# Reading the interface of a NusB minibinder

The target is NusB from Planctomycetia, a bacterial transcription antitermination protein.

Target sequence: MARRSKSRQIALQMLYQTDLNPDIGMNSIREMIAERMKDPDLRSFAWSLFGGVMECRAELDERIQAVAQNWRISRMAATDRSVLRLGAFELLKTDTPPRVVIDEAIELAKKFGNAQSAQFVNGVLDQLIPNKHNRPKEPPKPDTNGGE

Starting binder, a 64-residue design with two helices: MSLSPEDKKMFLKFKKVMAKVHDEFYELQGKAQNGGISPEEFDKKYSELQKQEHKVFQKFFKYV

Folding the sequences together gives this model.
């Protein structure tokens, strides 16, 4: 829904602010979210995204770094790593469908970065989809090539 | 999402600046991957770009 996209955008802003100012108070973050989002459910959604990322940020960074081996997370543009943290959180810690998470993250990367940001974010998040590379292999196919 | 016509104009202005800052981030990363920049010079240039990004991002977000 377009309104949940706005909540994600607000959460991104708060993650960016905290990344650059680690001493910012959580009451200040809550007030900034409330000022930008009046709908209680969408406000709560933005807060839950922000809080969820902050609660498991070290784990998210490790997962992102494992995929982005040639670009240390500390050397990424702060907007790009904030999008990655938000997307990784939703992929790994929520029931949001992976396609929705990745599409939303690409839109944020396009909006606040460039085409390379979008490509980079897509590539990293695609590799974090929980069952993409861990899907059980189908058993070896029976030899049906001859109908034998 | 619909922005007012005035907000769309400002959004597009800041978007162009942000896109250019990101072009420079990716160029800088390319130099680092190719060994064409020292860690100290990388950190200096990264800090300059991050300050530019921060300034633009705060103004930009007001229009979305």
């Amino acid at each position: 829904m377009a309104r949940r996209s706005k909540s994600r955008q607000i959460a991104l802003q708060m993650l960016y602010q905290t990344d650059l100012n680690p001493d910012i108070g959580m009451n200040s973050i809550r007030e900034m979210i409330a000022e930008r989002m009046k709908d209680p459910d969408l406000r709560s959604f933005a807060w839950s995204l922000f809080g969820g990322v902050m609660e498991c940020r070290a784990e998210l960074d490790e997962r992102i770094q494992a995929v982005a081996q040639n670009w240390r997370i500390s050397r990424m543009a702060a907007t790009d790593r904030s999008v990655l943290r938000l997307g990784a959180f939703e992929l790994l810690k929520t029931d949001t469908p992976p396609r929705v998470v990745i599409d939303e993250a690409i839109e944020l990367a396009k909006k606040f970065g460039n085409a390379q940001s979008a490509q980079f974010v897509n590539g990293v998040l695609d590799q974090l989809i929980p069952n993409k590379h861990n899907r059980p292999k189908e058993p070896p196919k029976p030899d049906t090539n001859g109908g034998e | 999402m619909s922005l007012s016509p005035e907000d769309k104009k400002m959004f597009l202005k800041f978007k162009k600046v942000m896109a250019k800052v990101h072009d420079e981030f990716y160029e800088l990363q390319g130099k680092a991957q190719n060994g064409g920049i020292s860690p100290e010079e990388f950190d200096k240039k990264y800090s300059e770009l991050q300050k530019q990004e921060h300034k633009v991002f705060q103004k930009f977000f007001k229009y979305v």

The site is mostly helical. It includes the target's Q13, Y16, Q17 and L20, the stretch from N70 to R81, and the stretch from K110 to F120. All structures and binding outcomes here are computational estimates, and none has been measured.

Each trial makes one or more substitutions in the working design, the best binder so far, and compares the result with it.

## 1. L12Q

What happens when L12, in the binder's first helix, becomes a polar glutamine? Predicted affinity stays about the same. Neither side chain keeps up a contact with NusB, so the change in polarity probably has little to act on at the interface. The binder's M1 loses touch with the target's K6, with no evident cost. The working design keeps L12.

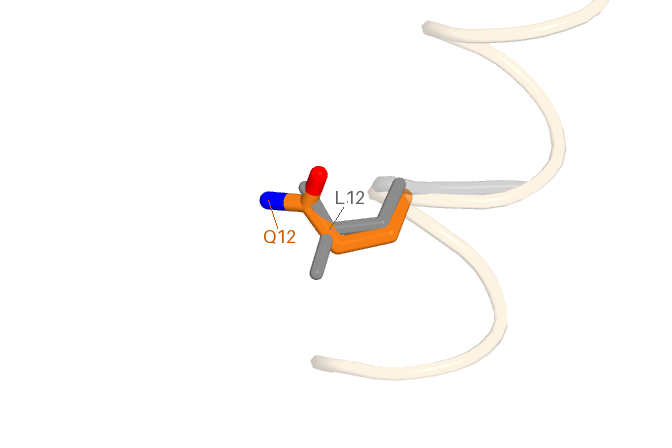
The L12Q site has no target residue near enough to draw; in the close-ups, the old side chain is gray, the new one orange and target residues blue. These views use one predicted model apiece and draw its polar contacts as dashes; the description keeps to bonds found in a majority of the models.

## 2. E53T and F61Q

How does the binder fare with E53T and F61Q, both in its second helix? It is about as likely to bind as before, by the model. The binder's E53 hydrogen-bonds to the target's Y16, T79 and the backbone of A78, whereas the shorter threonine only rests against Y16. At position 61, phenylalanine lies against the target's Q13; glutamine makes a backbone hydrogen bond with Q13 and also bonds to Q17.

The new bonds may offset those lost, but the paired substitutions cannot be judged separately. Neither is carried forward.

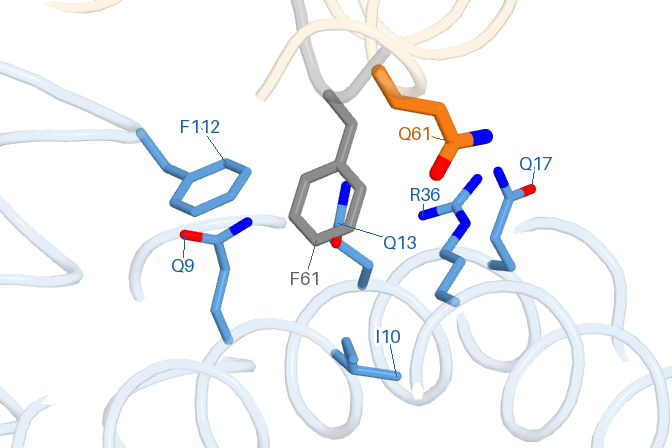
F61Q is shown with the target's Q9, I10, Q13, Q17, R36 and F112.

## 3. Q29K

What does a positive charge do at Q29, late in the binder's first helix? Q29K brings no clear predicted gain or loss. Glutamine hydrogen-bonds to the backbone of the target's N70 and leans on W71. Lysine gives up the bond but keeps the W71 contact, and the binder's A32 and F42 now meet that ring too. The bond to N70 therefore seems dispensable or easily compensated. Q29 stays.

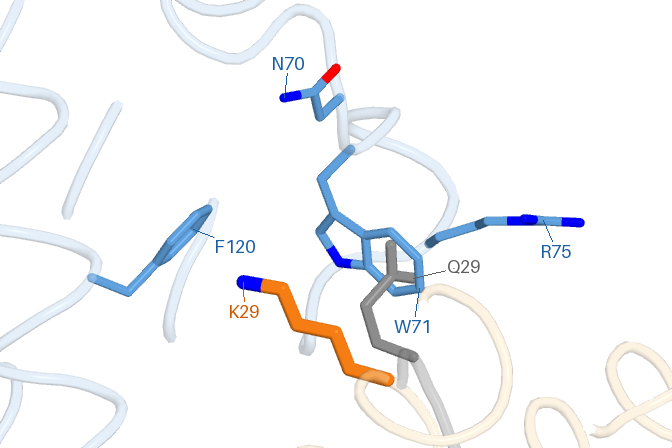
Q29K is shown with the target's N70, W71, R75 and F120.

## 4. F42V

How does trading a ring for a small branched side chain, F42V, affect the second helix? The variant is expected to bind about as well as the working design. Both residues sit against the target's R75, whose long side chain offers a partly nonpolar surface. Valine apparently supplies enough contact there without being aromatic. The working design retains F42.

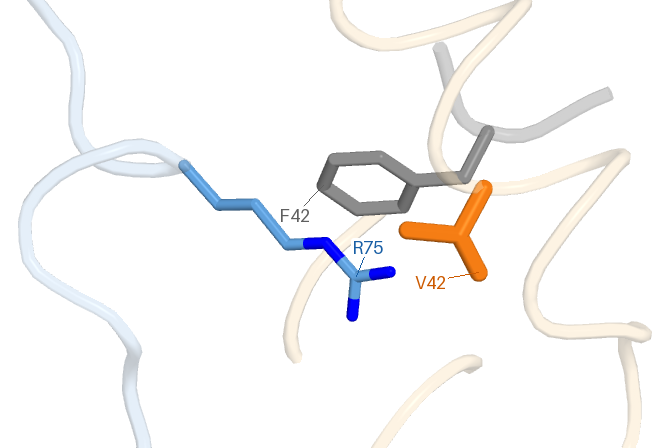
F42V is shown beside the target's R75.

## 5. E53D

What follows from E53D, which keeps the binder's negative charge but shortens the side chain by one carbon? Predicted affinity decreases sharply. Aspartate still hydrogen-bonds to the target's Y16 but no longer reaches T79 or the backbone of A78. Elsewhere, the binder's H22 loses its bond to the target's S117, and its Y46 loses the bond to R81.

Length alone is an incomplete explanation, since the short threonine is tolerated alongside F61Q. One possibility is that aspartate leaves a charge in the interface with too few partners to repay the loss of surrounding water. E53 remains.

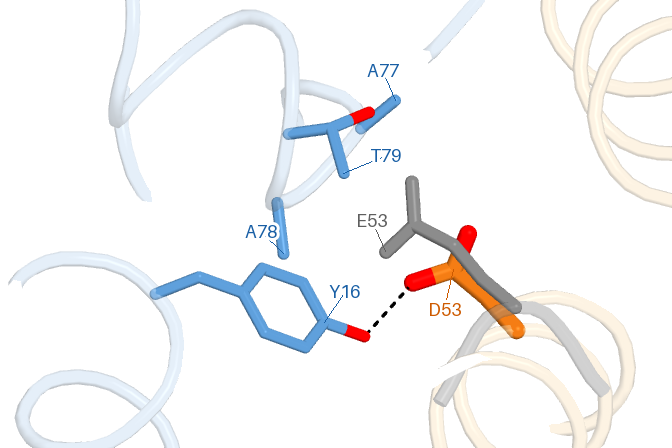
E53D is shown with the target's Y16, A77, A78 and T79.

## 6. Y46G

What is the effect of Y46G, which removes a side chain from the binder's second helix? The result is expected to be a weaker binder. Tyrosine lies along the target's R75 and M76 and hydrogen-bonds to R81 and to the backbone of S74 and M76. Glycine does none of this.

The binder's Q50 takes over the bonds to the target backbone, but that seems insufficient to replace a ring that both covers surface and carries a hydroxyl. Glycine may also make the helix less stable. Y46 is kept.

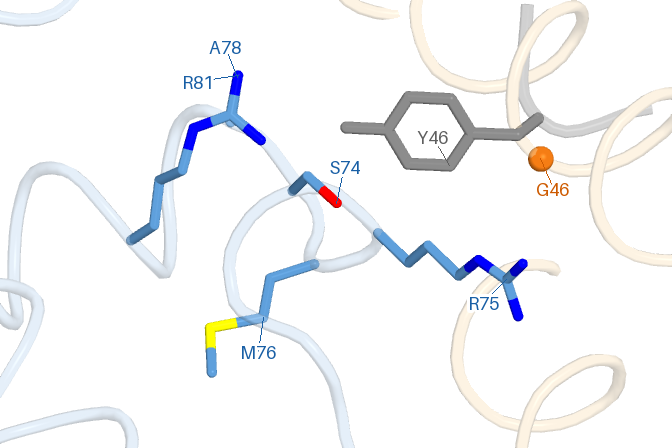
Y46G is shown with the target's S74, R75, M76, A78 and R81.

## 7. F61M

How does flexible methionine compare with F61, near the binder's C-terminus? F61M leaves predicted affinity essentially level. Methionine preserves the contact with the target's Q13 and extends to Q17. Together with the earlier glutamine variant, this suggests that position 61 has no particular need for a ring. The substitution is not adopted.

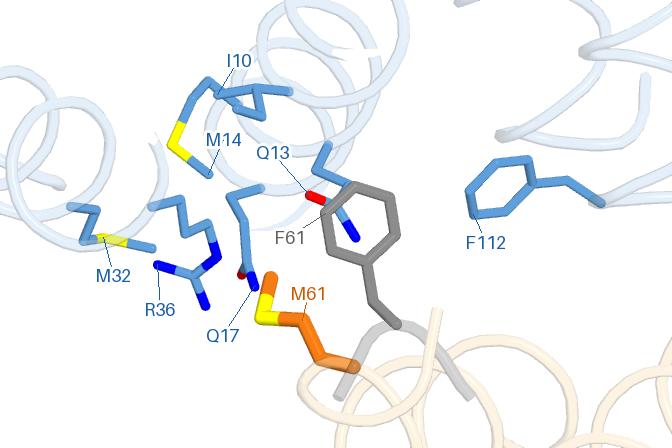
F61M is shown with the target's I10, Q13, M14, Q17, M32, R36 and F112.

## 8. F25D

What comes of placing an acid in the first helix with F25D? The predicted loss is large. The binder's F25 covers the target's small, nonpolar A77, while aspartate only grazes A77 and R75 and forms no salt bridge with the arginine. The bond from the binder's E53 to the target's Y16 also disappears.

A likely reading is that this spot needs nonpolar cover, which a short, charged group cannot give. The ring may also help hold the binder's helices together. F25 stays in place.

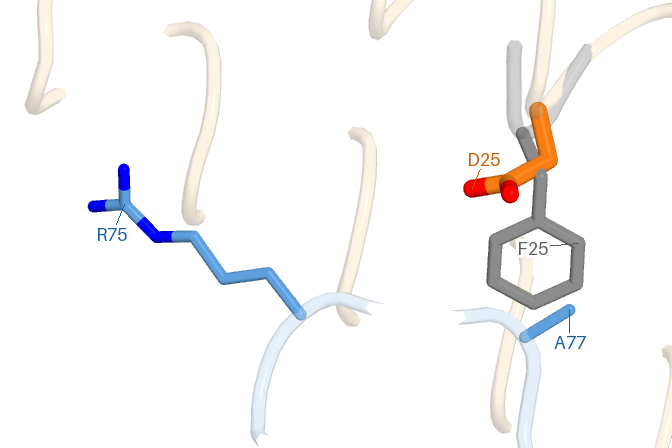
F25D is shown with the target's R75 and A77.

## 9. M18E and E53L

What if the first helix gains an acid, M18E, while the second loses one, E53L? This design is far less likely to bind, by the model. Like methionine, the binder's E18 touches the target's F112, and it adds contact with G113, including a hydrogen bond to its backbone. Leucine at 53 keeps contact with the target's T79 but gives up glutamate's hydrogen bonds.

New bonds from the binder's K15 and Q50 to the target backbone do not rescue the design. A charge beside F112 or a nonpolar group among polar partners could be responsible, and this trial cannot tell which. Both substitutions are dropped.

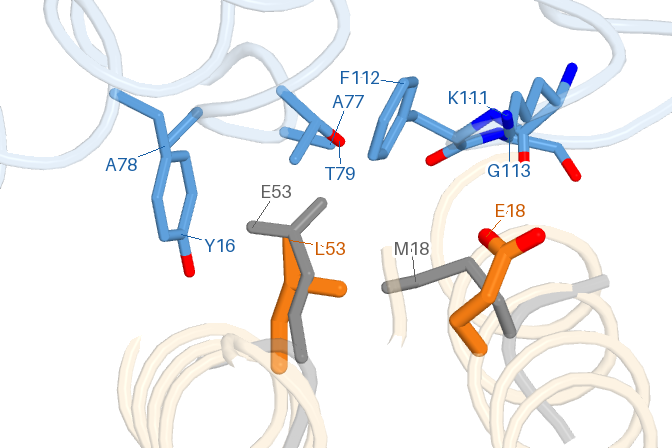
E53L and M18E are shown with the target's Y16, A77, A78, T79, K111, F112 and G113.

## 10. D43M

How does the binder respond to D43M, in the second helix beside the target's R75? Predicted affinity decreases. Aspartate only brushes R75, whereas methionine settles against it, so the direct contacts do not explain the result. Charges attract even without close contact, and removing a negative one near arginine may cost more than the added packing returns. The working design keeps D43.

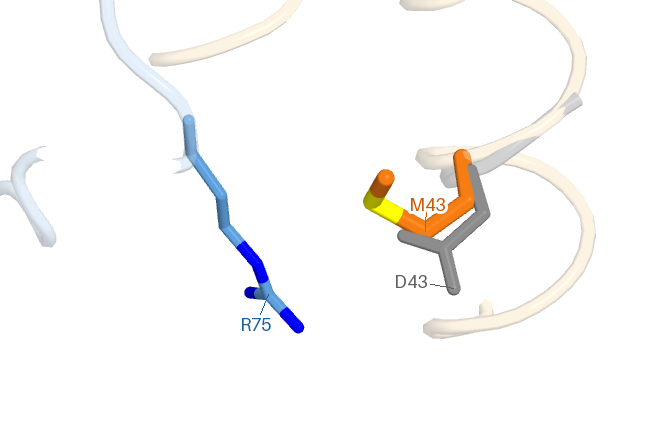
D43M is shown beside the target's R75.

## 11. H22W and E53Y

What happens with a larger aromatic residue on each binder helix, through H22W and E53Y? The pair produces a steep predicted loss. H22 hydrogen-bonds to the target's T79, S117 and the backbone of F112. Tryptophan keeps the backbone bond and touches A77, F112 and G113, but loses the bonds to T79 and S117. Tyrosine at 53 lies against the target's Y16 and T79 and bonds to the backbone of F112, without reproducing glutamate's hydrogen bonds.

Both original residues meet T79, so the larger rings may crowd a closely fitted polar region. Their separate effects are unknown, and neither is retained.

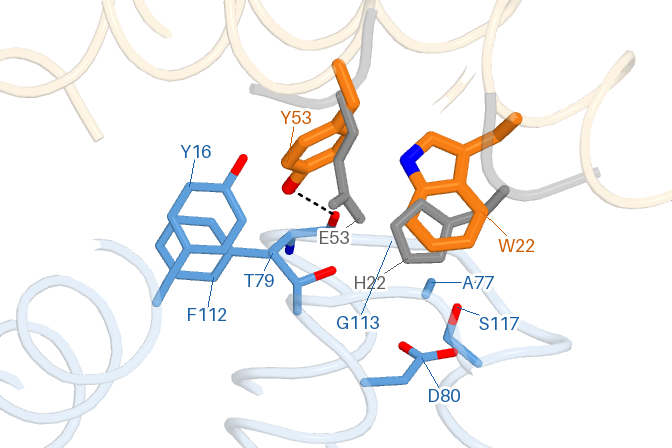
H22W and E53Y are shown with the target's Y16, A77, T79, D80, F112, G113 and S117.

## 12. M18S and F60Y

How do M18S in the first helix and F60Y in the second work together? The design is expected to be neither a stronger nor a weaker binder. Serine replaces methionine's nonpolar contact with the target's F112 with a hydrogen bond to that residue's backbone. At binder position 60, neither ring engages the target consistently. Methionine thus appears replaceable at 18, at least in this pairing. The working design is unchanged.

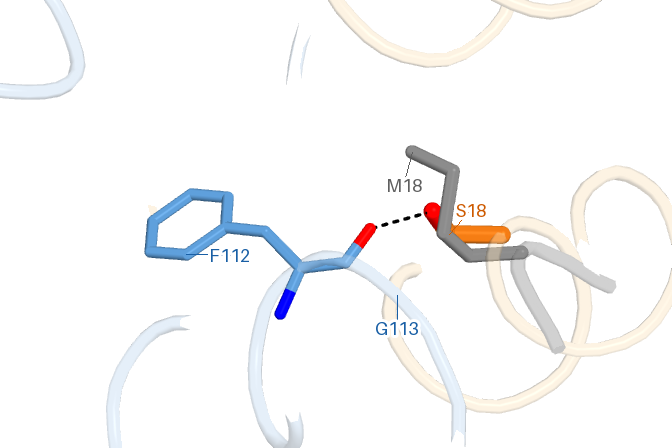
M18S is shown with the target's F112 and G113.

## 13. F60M

What does F60M do near the end of the binder's second helix? It gives a predicted gain. Where phenylalanine has no lasting contact with the target, methionine nestles against F112. The binder's F11 also meets F112 and its K15 lies against K111, although its V64 leaves F112.

Methionine's flexible, unbranched chain plausibly reaches a surface that the rigid phenylalanine and tyrosine rings do not. F60M becomes part of the working design.

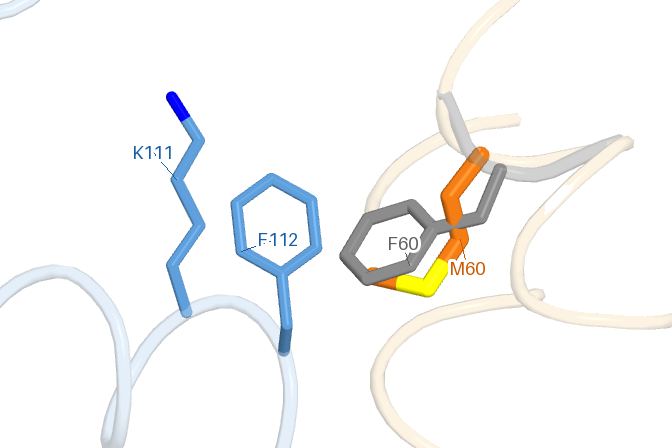
F60M is shown with the target's K111 and F112.

## 14. E53P

With M60 in place, what is the effect of E53P in the middle of the second helix? The variant is expected to be a much weaker binder. Glutamate's network with the target's Y16, A78 and T79 gives way to a faint contact with Y16. On the other helix, the binder's Y26 loses contact with the target's W71 and F120.

Proline lacks the backbone NH that a regular helix needs, so it may distort the binder as well as remove polar contacts. E53 is retained.

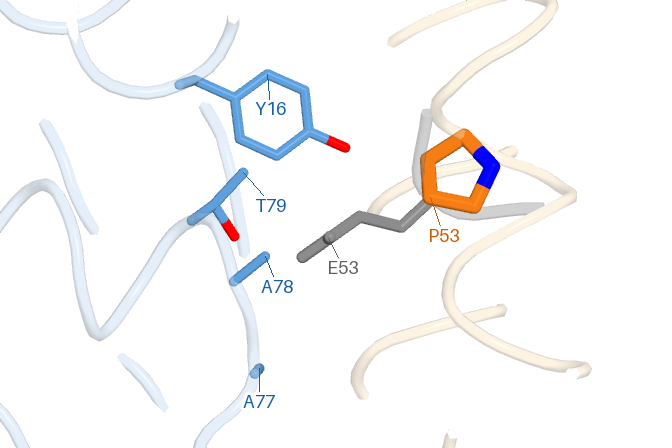
E53P is shown with the target's Y16, A77, A78 and T79.

## 15. K15N and F57E

How does the binder fare with K15N in its first helix and F57E in its second? Predicted affinity decreases greatly. K15 rests along the target's K111, which the shorter asparagine scarcely reaches. F57 fits among the target's Q13, Y16, T79 and F112; glutamate bonds to Q13 and keeps contact with Y16 but leaves T79 and F112.

Putting a charge between aromatic target residues is a plausible cause, though K15N may contribute. Neither substitution goes forward.

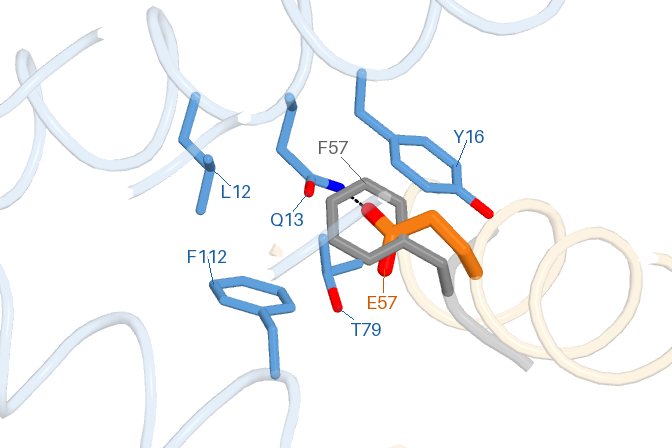
F57E is shown with the target's L12, Q13, Y16, T79 and F112.

## 16. H54Y and F61I

What comes of combining H54Y and F61I along the second helix? The design is more likely to bind, by the model. Tyrosine keeps histidine's backbone hydrogen bond with the target's Y16 and its contact with L20, and adds packing against Y16. In the working design, F61 touches the target's Q9, Q13 and F112 and makes a backbone bond with R36; isoleucine keeps only the Q13 contact.

Better nonpolar cover of Y16 could explain the result, but isoleucine may also fit more comfortably despite touching less. Neither is tested alone, and both enter the working design.

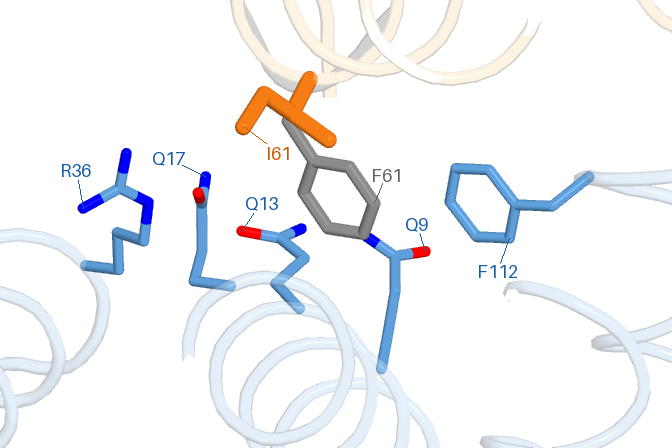
F61I is shown with the target's Q9, Q13, Q17, R36 and F112.

## 17. Y54L

What changes when the binder's new tyrosine becomes leucine, Y54L? Predicted affinity barely moves. Leucine makes the same contacts with the target's Y16 and L20, including the backbone hydrogen bond, although the binder's Q58 loses a bond to the target's Q17. Nonpolar bulk seems to matter more at 54 than a ring or hydroxyl. Y54 stays.

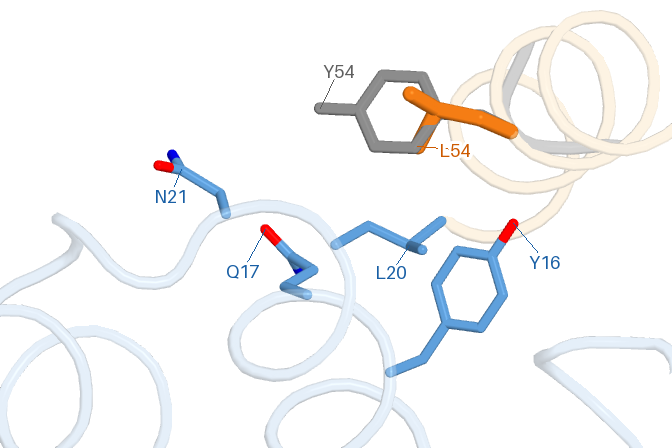
Y54L is shown with the target's Y16, Q17, L20 and N21.

## 18. F25Y

What does adding a hydroxyl to the first helix, F25Y, do? The binder is about equally likely to bind, by the model. Tyrosine covers the target's A77 as phenylalanine does, and its hydroxyl finds no target partner. Set beside F25D, this suggests that some polarity is acceptable as long as the ring remains. The working design keeps F25.

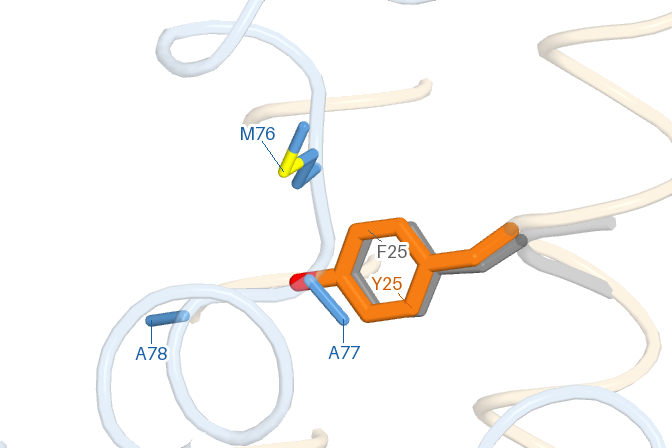
F25Y is shown with the target's M76, A77 and A78.

## The resulting design

The best design overall comes from trial 16 and carries H54Y, F60M and F61I. It is expected to be a stronger binder than the starting design, and its interface is predicted with confidence.

Final sequence: MSLSPEDKKMFLKFKKVMAKVHDEFYELQGKAQNGGISPEEFDKKYSELQKQEYKVFQKMIKYV

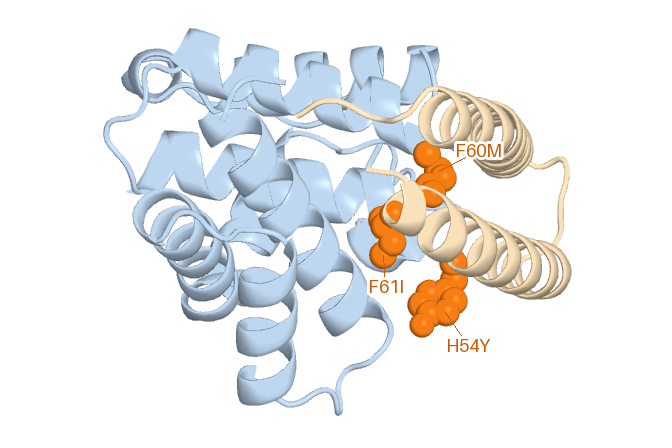
The final complex shows the target in pale blue, the binder in pale orange and the side chains that differ from the start as orange spheres.

## What NusB wants from a binder

The predictions favor a polar center surrounded by nonpolar cover. At the center, the binder's E53 bonds to the target's Y16 and T79, and its H22 bonds to T79 and S117. Glutamate is the best-supported choice at 53, with threonine tolerated in one pairing. Histidine at 22 is changed only alongside another residue, so its case is less certain.

Around this center, the model favors an aromatic ring at binder position 25 over the target's A77, tyrosine at 46 along S74 to M76, and an acid at 43, which forms a salt bridge with R75 in the final complex. It also favors methionine at 60 against the target's F112 and, on evidence from paired substitutions, phenylalanine at 57 and tyrosine or leucine at 54. The binder's Y26 spans the target's W71, D80 and Q116 to F120, but its importance is untested. Binder positions 12, 29, 42 and 61 appear more forgiving.

The predictions argue against aspartate or proline at 53, aspartate at 25, glycine at 46 and loss of the acid at 43. More tentatively, they disfavor acids at 18 or 57, leucine at 53, and larger rings at 22 and 53 together.